The target is the lactose phosphotransferase system repressor from Pseudoclavibacter.

Target sequence: MYATERHALILERIAQHGKVAVRELAGDLDVTPETIRRDLDQLELESLVRRVHGGAVGNALGSLAETAVAERQPLNHDAKVRIGETAEGLIPRGFTGSILIDAGTTTAEIAAALVRRPSDELARLQVISNSLPILALLAAHSELTTIAIGGRVRGLTSAAVGPSALAQLAALRPDLAFIGTNGISAEFGLSTPDPDEAAVKSAMCRGARRVVVAVDASKFDQDALTHIAPLSSVDALVTDQPPRAALADALTENDVEAVLA

Starting binder, a nanobody numbered straight along the chain shown: QVQLQESGGGLVQPGGSLRLSCAASGFTFRLYYMRWYRQAPGEEREFVAFIRMTGVKTNYADSVKGRFTISRDNGKNTLYLQMNSLKPEDTAVYFCVAEGLLREESWGQGTQVTVSS

The predicted pose of the binder on its target:
Amino acid sequence: MYATERHALILERIAQHGKVAVRELAGDLDVTPETIRRDLDQLELESLVRRVHGGAVGNALGSLAETAVAERQPLNHDAKVRIGETAEGLIPRGFTGSILIDAGTTTAEIAAALVRRPSDELARLQVISNSLPILALLAAHSELTTIAIGGRVRGLTSAAVGPSALAQLAALRPDLAFIGTNGISAEFGLSTPDPDEAAVKSAMCRGARRVVVAVDASKFDQDALTHIAPLSSVDALVTDQPPRAALADALTENDVEAVLA
Amino acid sequence: QVQLQESGGGLVQPGGSLRLSCAASGFTFRLYYMRWYRQAPGEEREFVAFIRMTGVKTNYADSVKGRFTISRDNGKNTLYLQMNSLKPEDTAVYFCVAEGLLREESWGQGTQVTVSS
Repeated sequence: MYATERHALILERIAQHGKVAVRELAGDLDVTPETIRRDLDQLELESLVRRVHGGAVGNALGSLAETAVAERQPLNHDAKVRIGETAEGLIPRGFTGSILIDAGTTTAEIAAALVRRPSDELARLQVISNSLPILALLAAHSELTTIAIGGRVRGLTSAAVGPSALAQLAALRPDLAFIGTNGISAEFGLSTPDPDEAAVKSAMCRGARRVVVAVDASKFDQDALTHIAPLSSVDALVTDQPPRAALADALTENDVEAVLA
Repeated sequence: QVQLQESGGGLVQPGGSLRLSCAASGFTFRLYYMRWYRQAPGEEREFVAFIRMTGVKTNYADSVKGRFTISRDNGKNTLYLQMNSLKPEDTAVYFCVAEGLLREESWGQGTQVTVSS
């Protein structure tokens, strides 16, 4: 197994479980612990992991940790594509109305799936976003009505935030919102590192008639610094792995249906 | 296409019990909010009970609270209404109603419940 293939597997496990242990990785990948230590040291030099005693953890080590969109794009890509396709499939054929798509690499896959619909279906939709990449994709399809939420654009996420974005969102009642999050947990609900992004995501949850969260399993049981919304504000979760333990119980107690991609 | 088929209606004495079922097909049942409505002769349709997707959260009309229990089995794609302590005022056609994530609404054909001595 090439070092690049091994590094991808290590990052995938961190994305799924939040951490890795040298001993477990060495056993699972049939290499020496020293080989894994060198791998983790290299990944830390690249700012993709943080070393801890006996292993490594992801970039969510602190509540303020945040990864640029470009660096997140390749992580869990296959899962994000499946999640995007599954979430887009929740919109019935022939639906006429409004869809809000949040900024994020997973929600971008929803937009990518949506624009593959036939032109006569796209003509029925008004699609709203605060994401520059998502807006660029949507605007390329002339049958689709695209509504841009503007404001101060964060370079790290290419998302519009701030008082103008909040005012625009407050004036809207979308039929459905697809929301991304950096963490979803039993007690803290939805969370993200940046307060300005949390405010925008919170406004999306309050404004939409239905809220669907789209995340891969690496976000399970994670609390970022800033609360977005409680689980009680969510109608469904689209994800690549079934939630377990306390998160599964909390989703059921809050009437959140988990849909597996 | 949404298909809803109610069953379990019938004639019952006051104070009796009855369990209605609504078999669902043609859609992903577990992603729908479900309701029971009823309509007595010459009257408007009346809300009876509501249940969210996982079945944990429910809501009832005041007239049936404490006597009726709405439930769902997402594995069998079936909605239920357990009706206890039935009164003549409960006599009506009972409708199963499905509401999707995008608020699309579909109605069953209804089942007759008659409560009389």

Structures and outcomes alike are computed here, not measured, so whether any of these designs really binds is unknown.

## Step 1: Arg30Tyr, Met53Leu, Thr54Asp

Do Arg30Tyr, Met53Leu and Thr54Asp together reduce the binder's affinity for the target?

Prediction: Yes, affinity seems to decrease, and the starting design stays the best so far.

What did these residues do before? In the first binding loop, Arg30 forms a salt bridge with the target's Glu257. In the second, Met53 packs on Glu257, while Thr54 hydrogen-bonds to Asp255 and to the backbone of Thr252. After the edits the binder shifts. Tyr30 only grazes Thr86, Val259 and Leu260, Leu53 still packs on Glu257, and Asp54 sits near that same glutamate. Two negative charges close together probably repel, though three edits share this result.

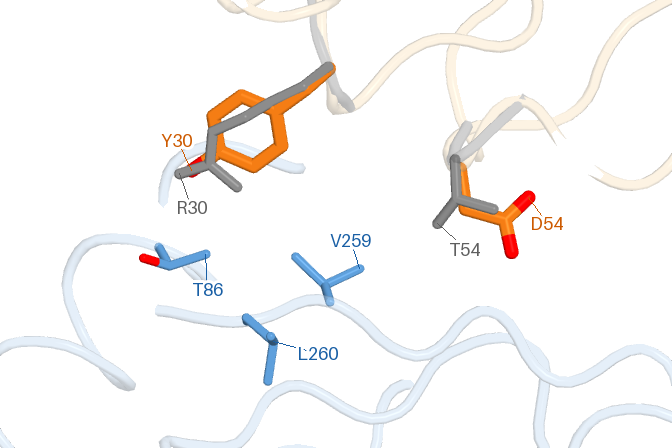
Close-up of Arg30Tyr and Thr54Asp, with the old side chains gray, the new ones orange and the target's Thr86, Val259 and Leu260 blue. Here and below, any dashes link polar atoms that lie close in one sampled model; a bond that most other predictions lack is treated as absent in the text.

## Step 2: Arg52Lys, Met53Gly, Lys57Arg

How would you label the variant with Arg52Lys, Met53Gly and Lys57Arg: gain, loss or neutral with respect to binding?

Prediction: Loss, and a large one. None of the three edits is kept.

All three positions lie in the second loop. Arg52 pairs with the target's Asp235, Met53 packs on Glu257, and Lys57 rests against Asn254 and Asp255. The model finds no dependable placement for the edited loop, so no new contacts can be read. Lys52 and Arg57 both keep their positive charge, so a change of charge is unlikely to be the cause. The edits cannot be separated further.

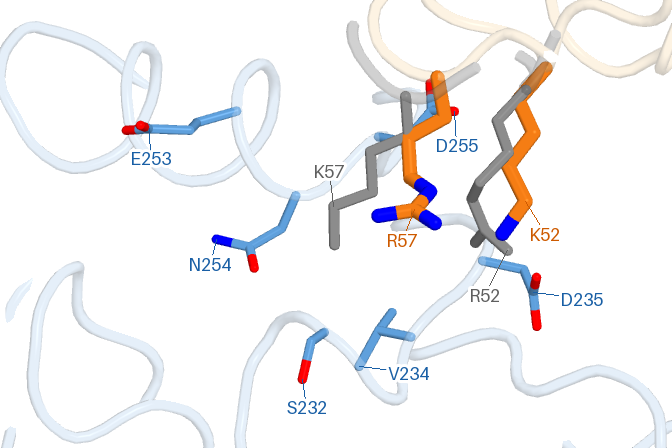
Close-up of Lys57Arg and Arg52Lys, with the target's Ser232, Val234, Asp235, Glu253, Asn254 and Asp255.

## Step 3: Met53Phe, Thr54Ser

Suppose someone swapped in Met53Phe and Thr54Ser. Would that be an upgrade for predicted binding?

Prediction: No, a downgrade. The starting design is still the best so far.

Look at how much survives. Phe53 packs on the target's Glu257, as Met53 did, and adds Asp235; its backbone still bonds to Asp255. Ser54 keeps its hydrogen bonds to Asp255 but loses Thr54's link to the backbone of Thr252. Elsewhere, Tyr33 and Arg52 even gain hydrogen bonds. The lost link may matter, but these contacts do not really explain the result.

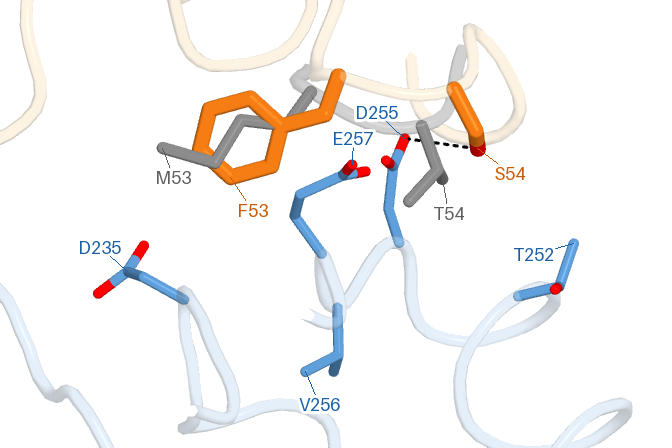
Close-up of Thr54Ser and Met53Phe, with the target's Asp235, Thr252, Asp255, Val256 and Glu257.

## Step 4: Thr54Ser, Glu104Asp

How would binding to the target shift if the binder took on Thr54Ser and Glu104Asp?

Prediction: It would likely weaken, so neither edit is carried forward.

Both edits are conservative. Serine keeps threonine's hydroxyl and drops a methyl group; aspartate keeps glutamate's negative charge on a shorter side chain. Before the change, Thr54 bonds to the target's Asp255 and Thr252, while Glu104, in the third loop, only brushes Pro92. Afterward neither residue can be placed with confidence, so the contacts offer no explanation.

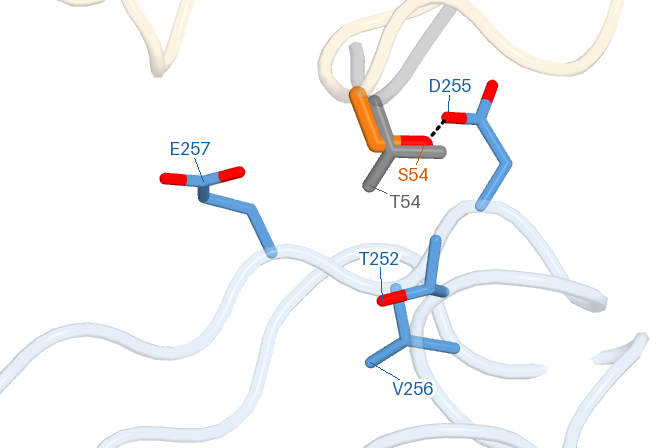
Close-up of Thr54Ser, with the target's Thr252, Asp255, Val256 and Glu257.

## Step 5: Arg30Ser, Met53Phe, Thr54Pro

Is predicted binding gained or reduced with Arg30Ser, Met53Phe and Thr54Pro?

Prediction: Reduced, and by a wide margin. The best design so far is unchanged.

Here is the chemistry at stake. Arg30 holds the target's Glu257 through a salt bridge, Met53 packs on the same residue, and Thr54 bonds to Asp255 and Thr252. The edited binder has no trustworthy position on the target. Serine is uncharged, so it could not replace the salt bridge of Arg30; that is a plausible part of the loss, but Phe53 and Pro54 arrived with it.

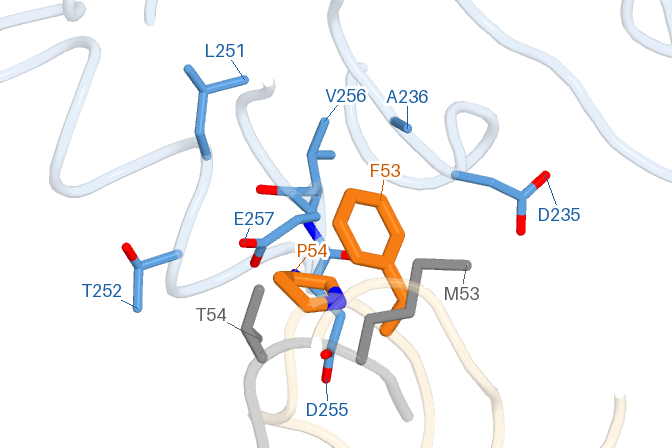
Close-up of Thr54Pro and Met53Phe, the variant laid onto the earlier design's pose, with the target's Asp235, Ala236, Leu251, Thr252, Asp255, Val256 and Glu257.

## Step 6: Lys57Arg, Glu99Thr, Leu101Glu

Is binding to the target diminished in the variant with Lys57Arg, Glu99Thr and Leu101Glu?

Prediction: Yes, greatly diminished. All three edits are set aside.

Attention moves to the third loop. There Glu99 forms a salt bridge with the target's Arg210, and Leu101 packs on Leu90 and Arg210 while its backbone bonds to Arg210. Lys57, in the second loop, lies against Asn254 and Asp255. No reliable arrangement emerges after the edits. Uncharged Thr99 cannot rebuild the salt bridge, which may contribute, but the three changes remain tangled.

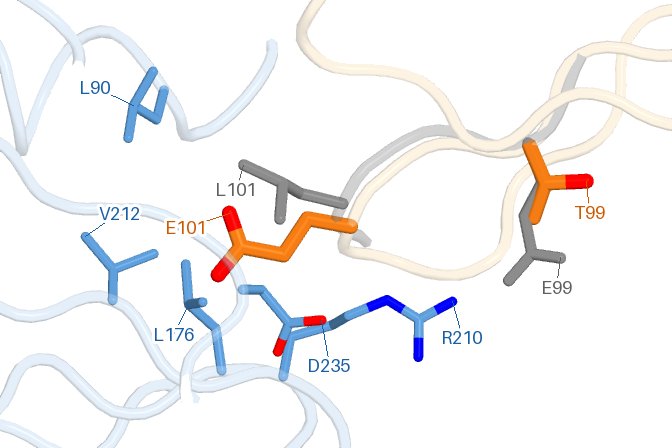
Close-up of Leu101Glu and Glu99Thr, the variant laid onto the earlier design's pose, with the target's Leu90, Leu176, Arg210, Val212 and Asp235.

## Step 7: Arg52Gly, Leu101Ile

Do Arg52Gly and Leu101Ile reduce the binder's affinity for the target?

Prediction: No, affinity seems to increase. Both edits are carried forward in a new best design so far.

Is that what the contacts suggest? Arg52 gives up its salt bridge with the target's Asp235, and Gly52 merely skims Asp255. Ile101 keeps its packing and backbone bond on Arg210 but no longer packs on Leu90. Thr54 adds packing on Thr252. Leucine and isoleucine are both greasy and equal in size, so the third loop changes little. On paper more is lost than gained, and the contacts leave the improvement unexplained.

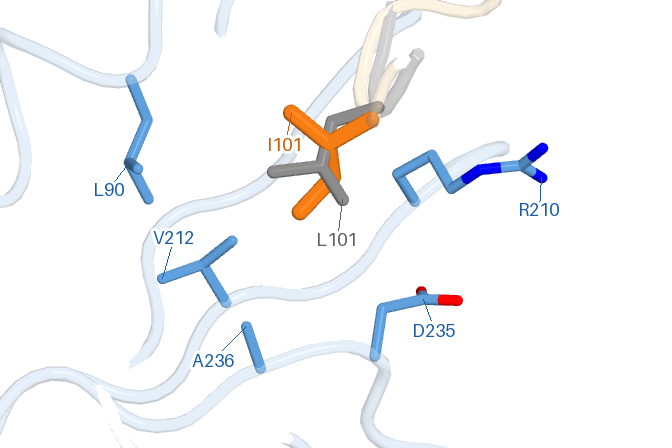
Close-up of Leu101Ile, with the target's Leu90, Arg210, Val212, Asp235 and Ala236.

## Step 8: Gly52Pro, Thr54Ser, Glu104Asp

How would you label the variant with Gly52Pro, Thr54Ser and Glu104Asp: gain, loss or neutral with respect to binding?

Prediction: Gain. These three edits join Ile101 in the new best design so far.

Notice that Thr54Ser and Glu104Asp were predicted to weaken the starting design. Now the binder shifts, and Ser54 bonds to the target's Glu257 instead of Asp255 and Thr252. Asp104 packs on Pro92, and Pro52 just touches Glu257. Arg30 trades its salt bridge with Glu257 for hydrogen bonds to Thr86 and the backbone of Leu260; Leu31 leaves Glu257 and packs on Gly89. The setting probably decides whether Ser54 and Asp104 help, though Pro52's own share is not isolated.

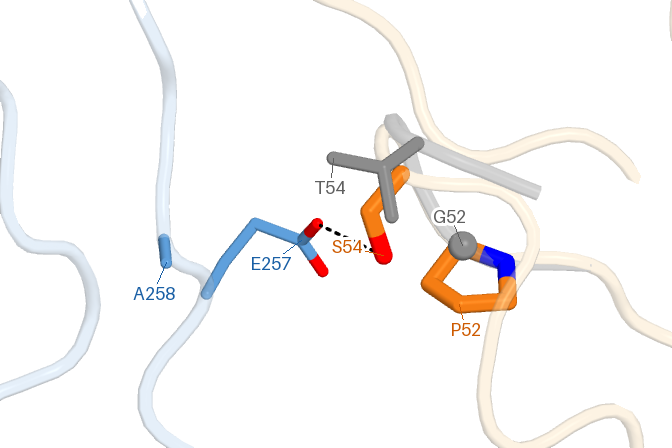
Close-up of Thr54Ser and Gly52Pro, the old binder laid onto the new pose, with the target's Glu257 and Ala258.

## Step 9: Tyr33Arg, Ile101Lys

Suppose someone swapped in Tyr33Arg and Ile101Lys. Would that be an upgrade for predicted binding?

Prediction: No, a severe downgrade. Tyr33 and Ile101 stay.

In the best design so far, Tyr33 of the first loop packs on the target's Glu257, and the backbone of Ile101 bonds to Arg210. The variant adopts a different pose. Arg33 does gain a salt bridge with Asp255, and Lys101 reaches the backbone of Cys205, yet Lys101 also lies against Arg209. Placing positive beside positive is probably unfavorable. A new salt bridge, evidently, does not guarantee a better prediction.

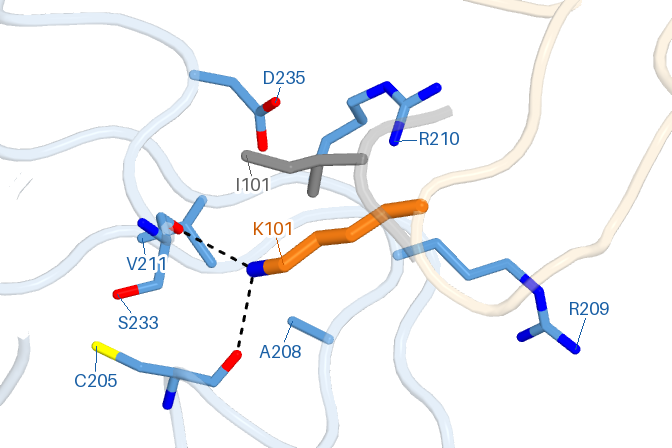
Close-up of Ile101Lys, the old binder laid onto the new pose, with the target's Cys205, Ala208, Arg209, Arg210, Val211, Ser233 and Asp235.

## Step 10: Tyr33Lys, Ser54Phe, Leu102Trp

How would binding to the target shift if the binder took on Tyr33Lys, Ser54Phe and Leu102Trp?

Prediction: It would likely weaken a great deal. The best design so far holds.

Each edit touches a working contact. Tyr33 packs on the target's Glu257, Ser54 hydrogen-bonds to Glu257, and Leu102, in the third loop, nestles among Pro92, Phe95, Asp175, Leu176 and Arg210. The new side chains cannot be placed reliably. Phenylalanine has no polar group, so its side chain cannot replace serine's hydrogen bond; this may be one cost among several.

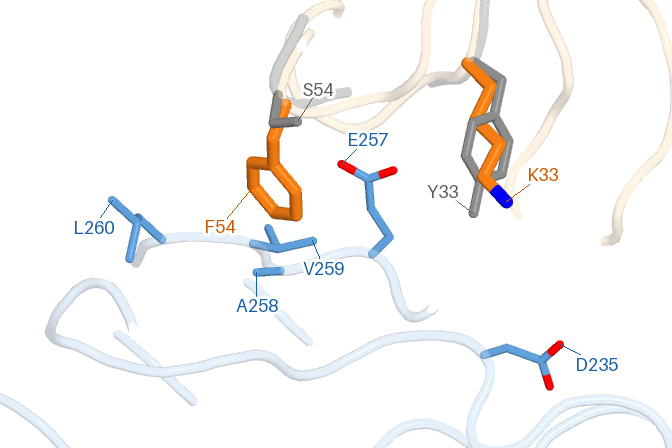
Close-up of Ser54Phe and Tyr33Lys, the variant laid onto the earlier design's pose, with the target's Asp235, Glu257, Ala258, Val259 and Leu260.

## Step 11: Leu31Arg, Tyr32Ile

Is predicted binding gained or reduced with Leu31Arg and Tyr32Ile?

Prediction: Reduced, and heavily. Leu31 and Tyr32 are retained.

These neighbors share the first loop but not the same workload. Leu31 packs on the target's Gly89 and Leu90, whereas Tyr32 has only a glancing contact with Pro92. With both changed, the model offers no firm pose. Arginine puts a charge where a greasy side chain met greasy Leu90, a likely mismatch, although Ile32 could also play a part.

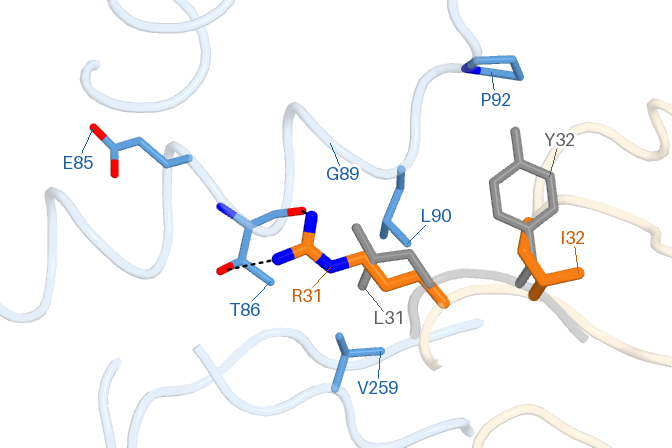
Close-up of Leu31Arg and Tyr32Ile, with the target's Glu85, Thr86, Gly89, Leu90, Pro92 and Val259.

## Step 12: Leu31Lys, Met53Gly, Arg103Thr

Is binding to the target diminished in the variant with Leu31Lys, Met53Gly and Arg103Thr?

Prediction: Yes, strongly diminished. None of these edits is adopted.

Leu31 packs on the target's Gly89 and Leu90. Met53 also packs on Leu90, and on Glu257, to which its backbone bonds. Arg103, in the third loop, packs on Arg210 despite their matching charges. The variant has no settled placement. Glycine has no side chain to cover Leu90, so lost packing is a reasonable suspicion, but not an isolated cause.

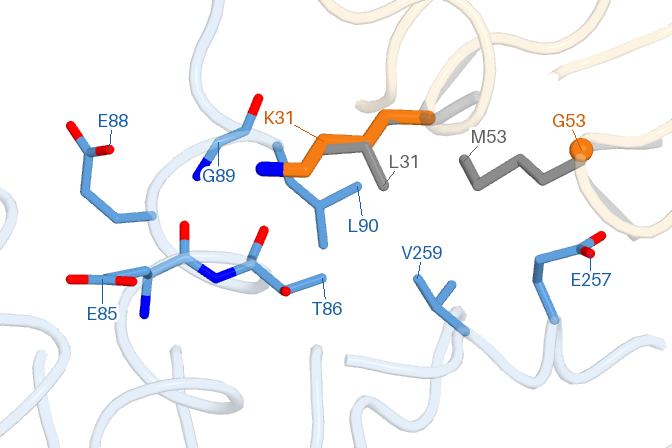
Close-up of Leu31Lys and Met53Gly, the variant laid onto the earlier design's pose, with the target's Glu85, Thr86, Glu88, Gly89, Leu90, Glu257 and Val259.

## Step 13: Pro52Asn, Lys57His, Leu102Tyr

Do Pro52Asn, Lys57His and Leu102Tyr reduce the binder's affinity for the target?

Prediction: Yes, affinity seems to decrease. The best design so far keeps Pro52, Lys57 and Leu102.

There are gains to weigh. Asn52 hydrogen-bonds to the target's Glu257, and Tyr102 to Asp175. Against them, Tyr102 no longer packs on Pro92 or Arg210, Ser54 loses its bonds to Glu257, and His57 has no lasting contact. Lys57 had formed a salt bridge with Asp255 and bonded to the backbone of Thr252. Losing that charge pairing probably hurts, though the three edits act together.

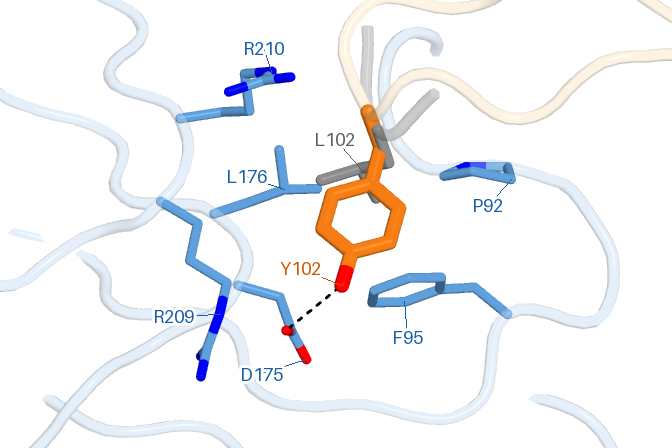
Close-up of Leu102Tyr, with the target's Pro92, Phe95, Asp175, Leu176, Arg209 and Arg210.

## Step 14: Met53Gly, Ile101Leu, Leu102Phe

How would you label the variant with Met53Gly, Ile101Leu and Leu102Phe: gain, loss or neutral with respect to binding?

Prediction: Loss, again a large one. No edit is carried forward.

Met53 packs on the target's Leu90 and Glu257, the backbone of Ile101 bonds to Arg210, and Leu102 fills the space around Pro92, Phe95 and Leu176. No convincing pose is found for the variant. Phenylalanine is greasy like leucine but larger, so it may fit this site poorly; Gly53 and Leu101 cloud that reading.

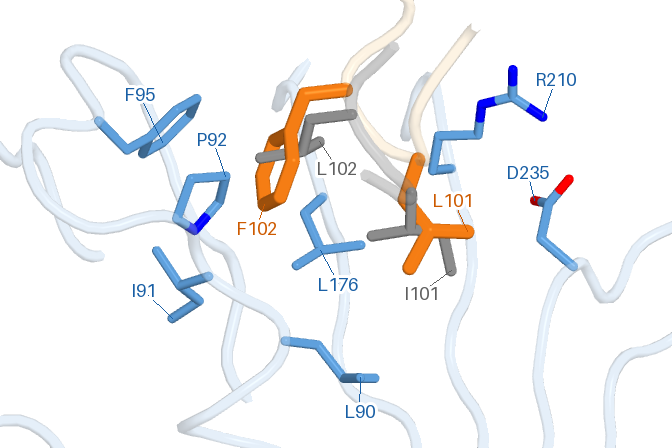
Close-up of Leu102Phe and Ile101Leu, with the target's Leu90, Ile91, Pro92, Phe95, Leu176, Arg210 and Asp235.

## Step 15: Tyr32Asn, Tyr33Ile, Arg103Met

Suppose someone swapped in Tyr32Asn, Tyr33Ile and Arg103Met. Would that be an upgrade for predicted binding?

Prediction: No, a marked downgrade. The best design so far remains in place.

This time the new contacts are readable. Asn32 makes no stable contact, Ile33 barely reaches the target's Glu257, and Met103 swaps packing on Arg210 for a faint touch on Pro92. Ile101 and Leu102 gain some packing, but Met53 releases Leu90 and Ser54 loses its bonds to Glu257. Ile33 lacks tyrosine's broad aromatic ring, which may explain its weaker hold on Glu257.

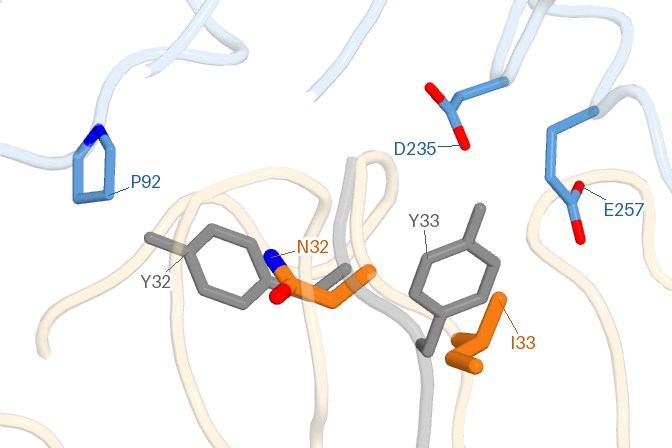
Close-up of Tyr33Ile and Tyr32Asn, with the target's Pro92, Asp235 and Glu257.

## Step 16: Leu31Ile, Asp104Gly

How would binding to the target shift if the binder took on Leu31Ile and Asp104Gly?

Prediction: It would likely weaken substantially. Leu31 and Asp104 are kept.

Ile31 still packs on the target's Gly89 and Leu90, just as Leu31 did. Gly104, with no side chain, drops the packing on Pro92. Farther off, Met53 releases Leu90, Ser54 loses its side-chain bond to Glu257, and Leu102 leaves Arg210. The missing side chain at 104 may contribute, but the contacts do not fully account for so large a drop.

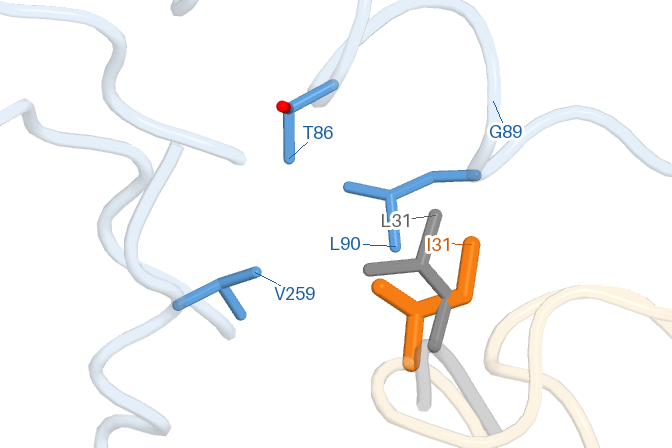
Close-up of Leu31Ile, with the target's Thr86, Gly89, Leu90 and Val259.

## What this target wants from a binder

The best design overall is the one reached at step 8, carrying Pro52, Ser54, Ile101 and Asp104. It is predicted to bind far better than the starting design.

Final binder sequence: QVQLQESGGGLVQPGGSLRLSCAASGFTFRLYYMRWYRQAPGEEREFVAFIPMSGVKTNYADSVKGRFTISRDNGKNTLYLQMNSLKPEDTAVYFCVAEGILRDESWGQGTQVTVSS

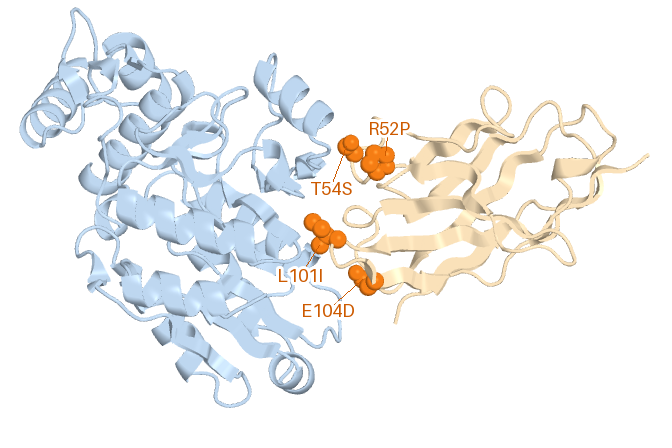
The whole final complex, target pale blue and binder pale orange, with the side chains that differ from the start as orange spheres.

The predictions favor greasy side chains over the target's greasy patch: Leu31 and Met53 near Leu90, and Leu102 among Pro92, Phe95 and Leu176. Charge at 31, glycine at 53, and aromatic rings at 102 appear only in losing combinations.

Near acidic Asp255 and Glu257, they favor Lys57 for its salt bridge, Ser54 for its hydrogen bonds, and Tyr33 for packing. Avoiding negative charge at 54 looks sensible. Positive charge at 33 fares badly too, even where it forms a salt bridge.

Beside Arg210, a greasy Ile101 is favored over a charged residue. Arg103 is best left alone, despite its like charge. At 52 the predictions favor Pro, and at 104 Asp, but both depend on their setting.

Hold these lessons loosely: every step combined edits, so no single residue's effect is proven, even within the predictions.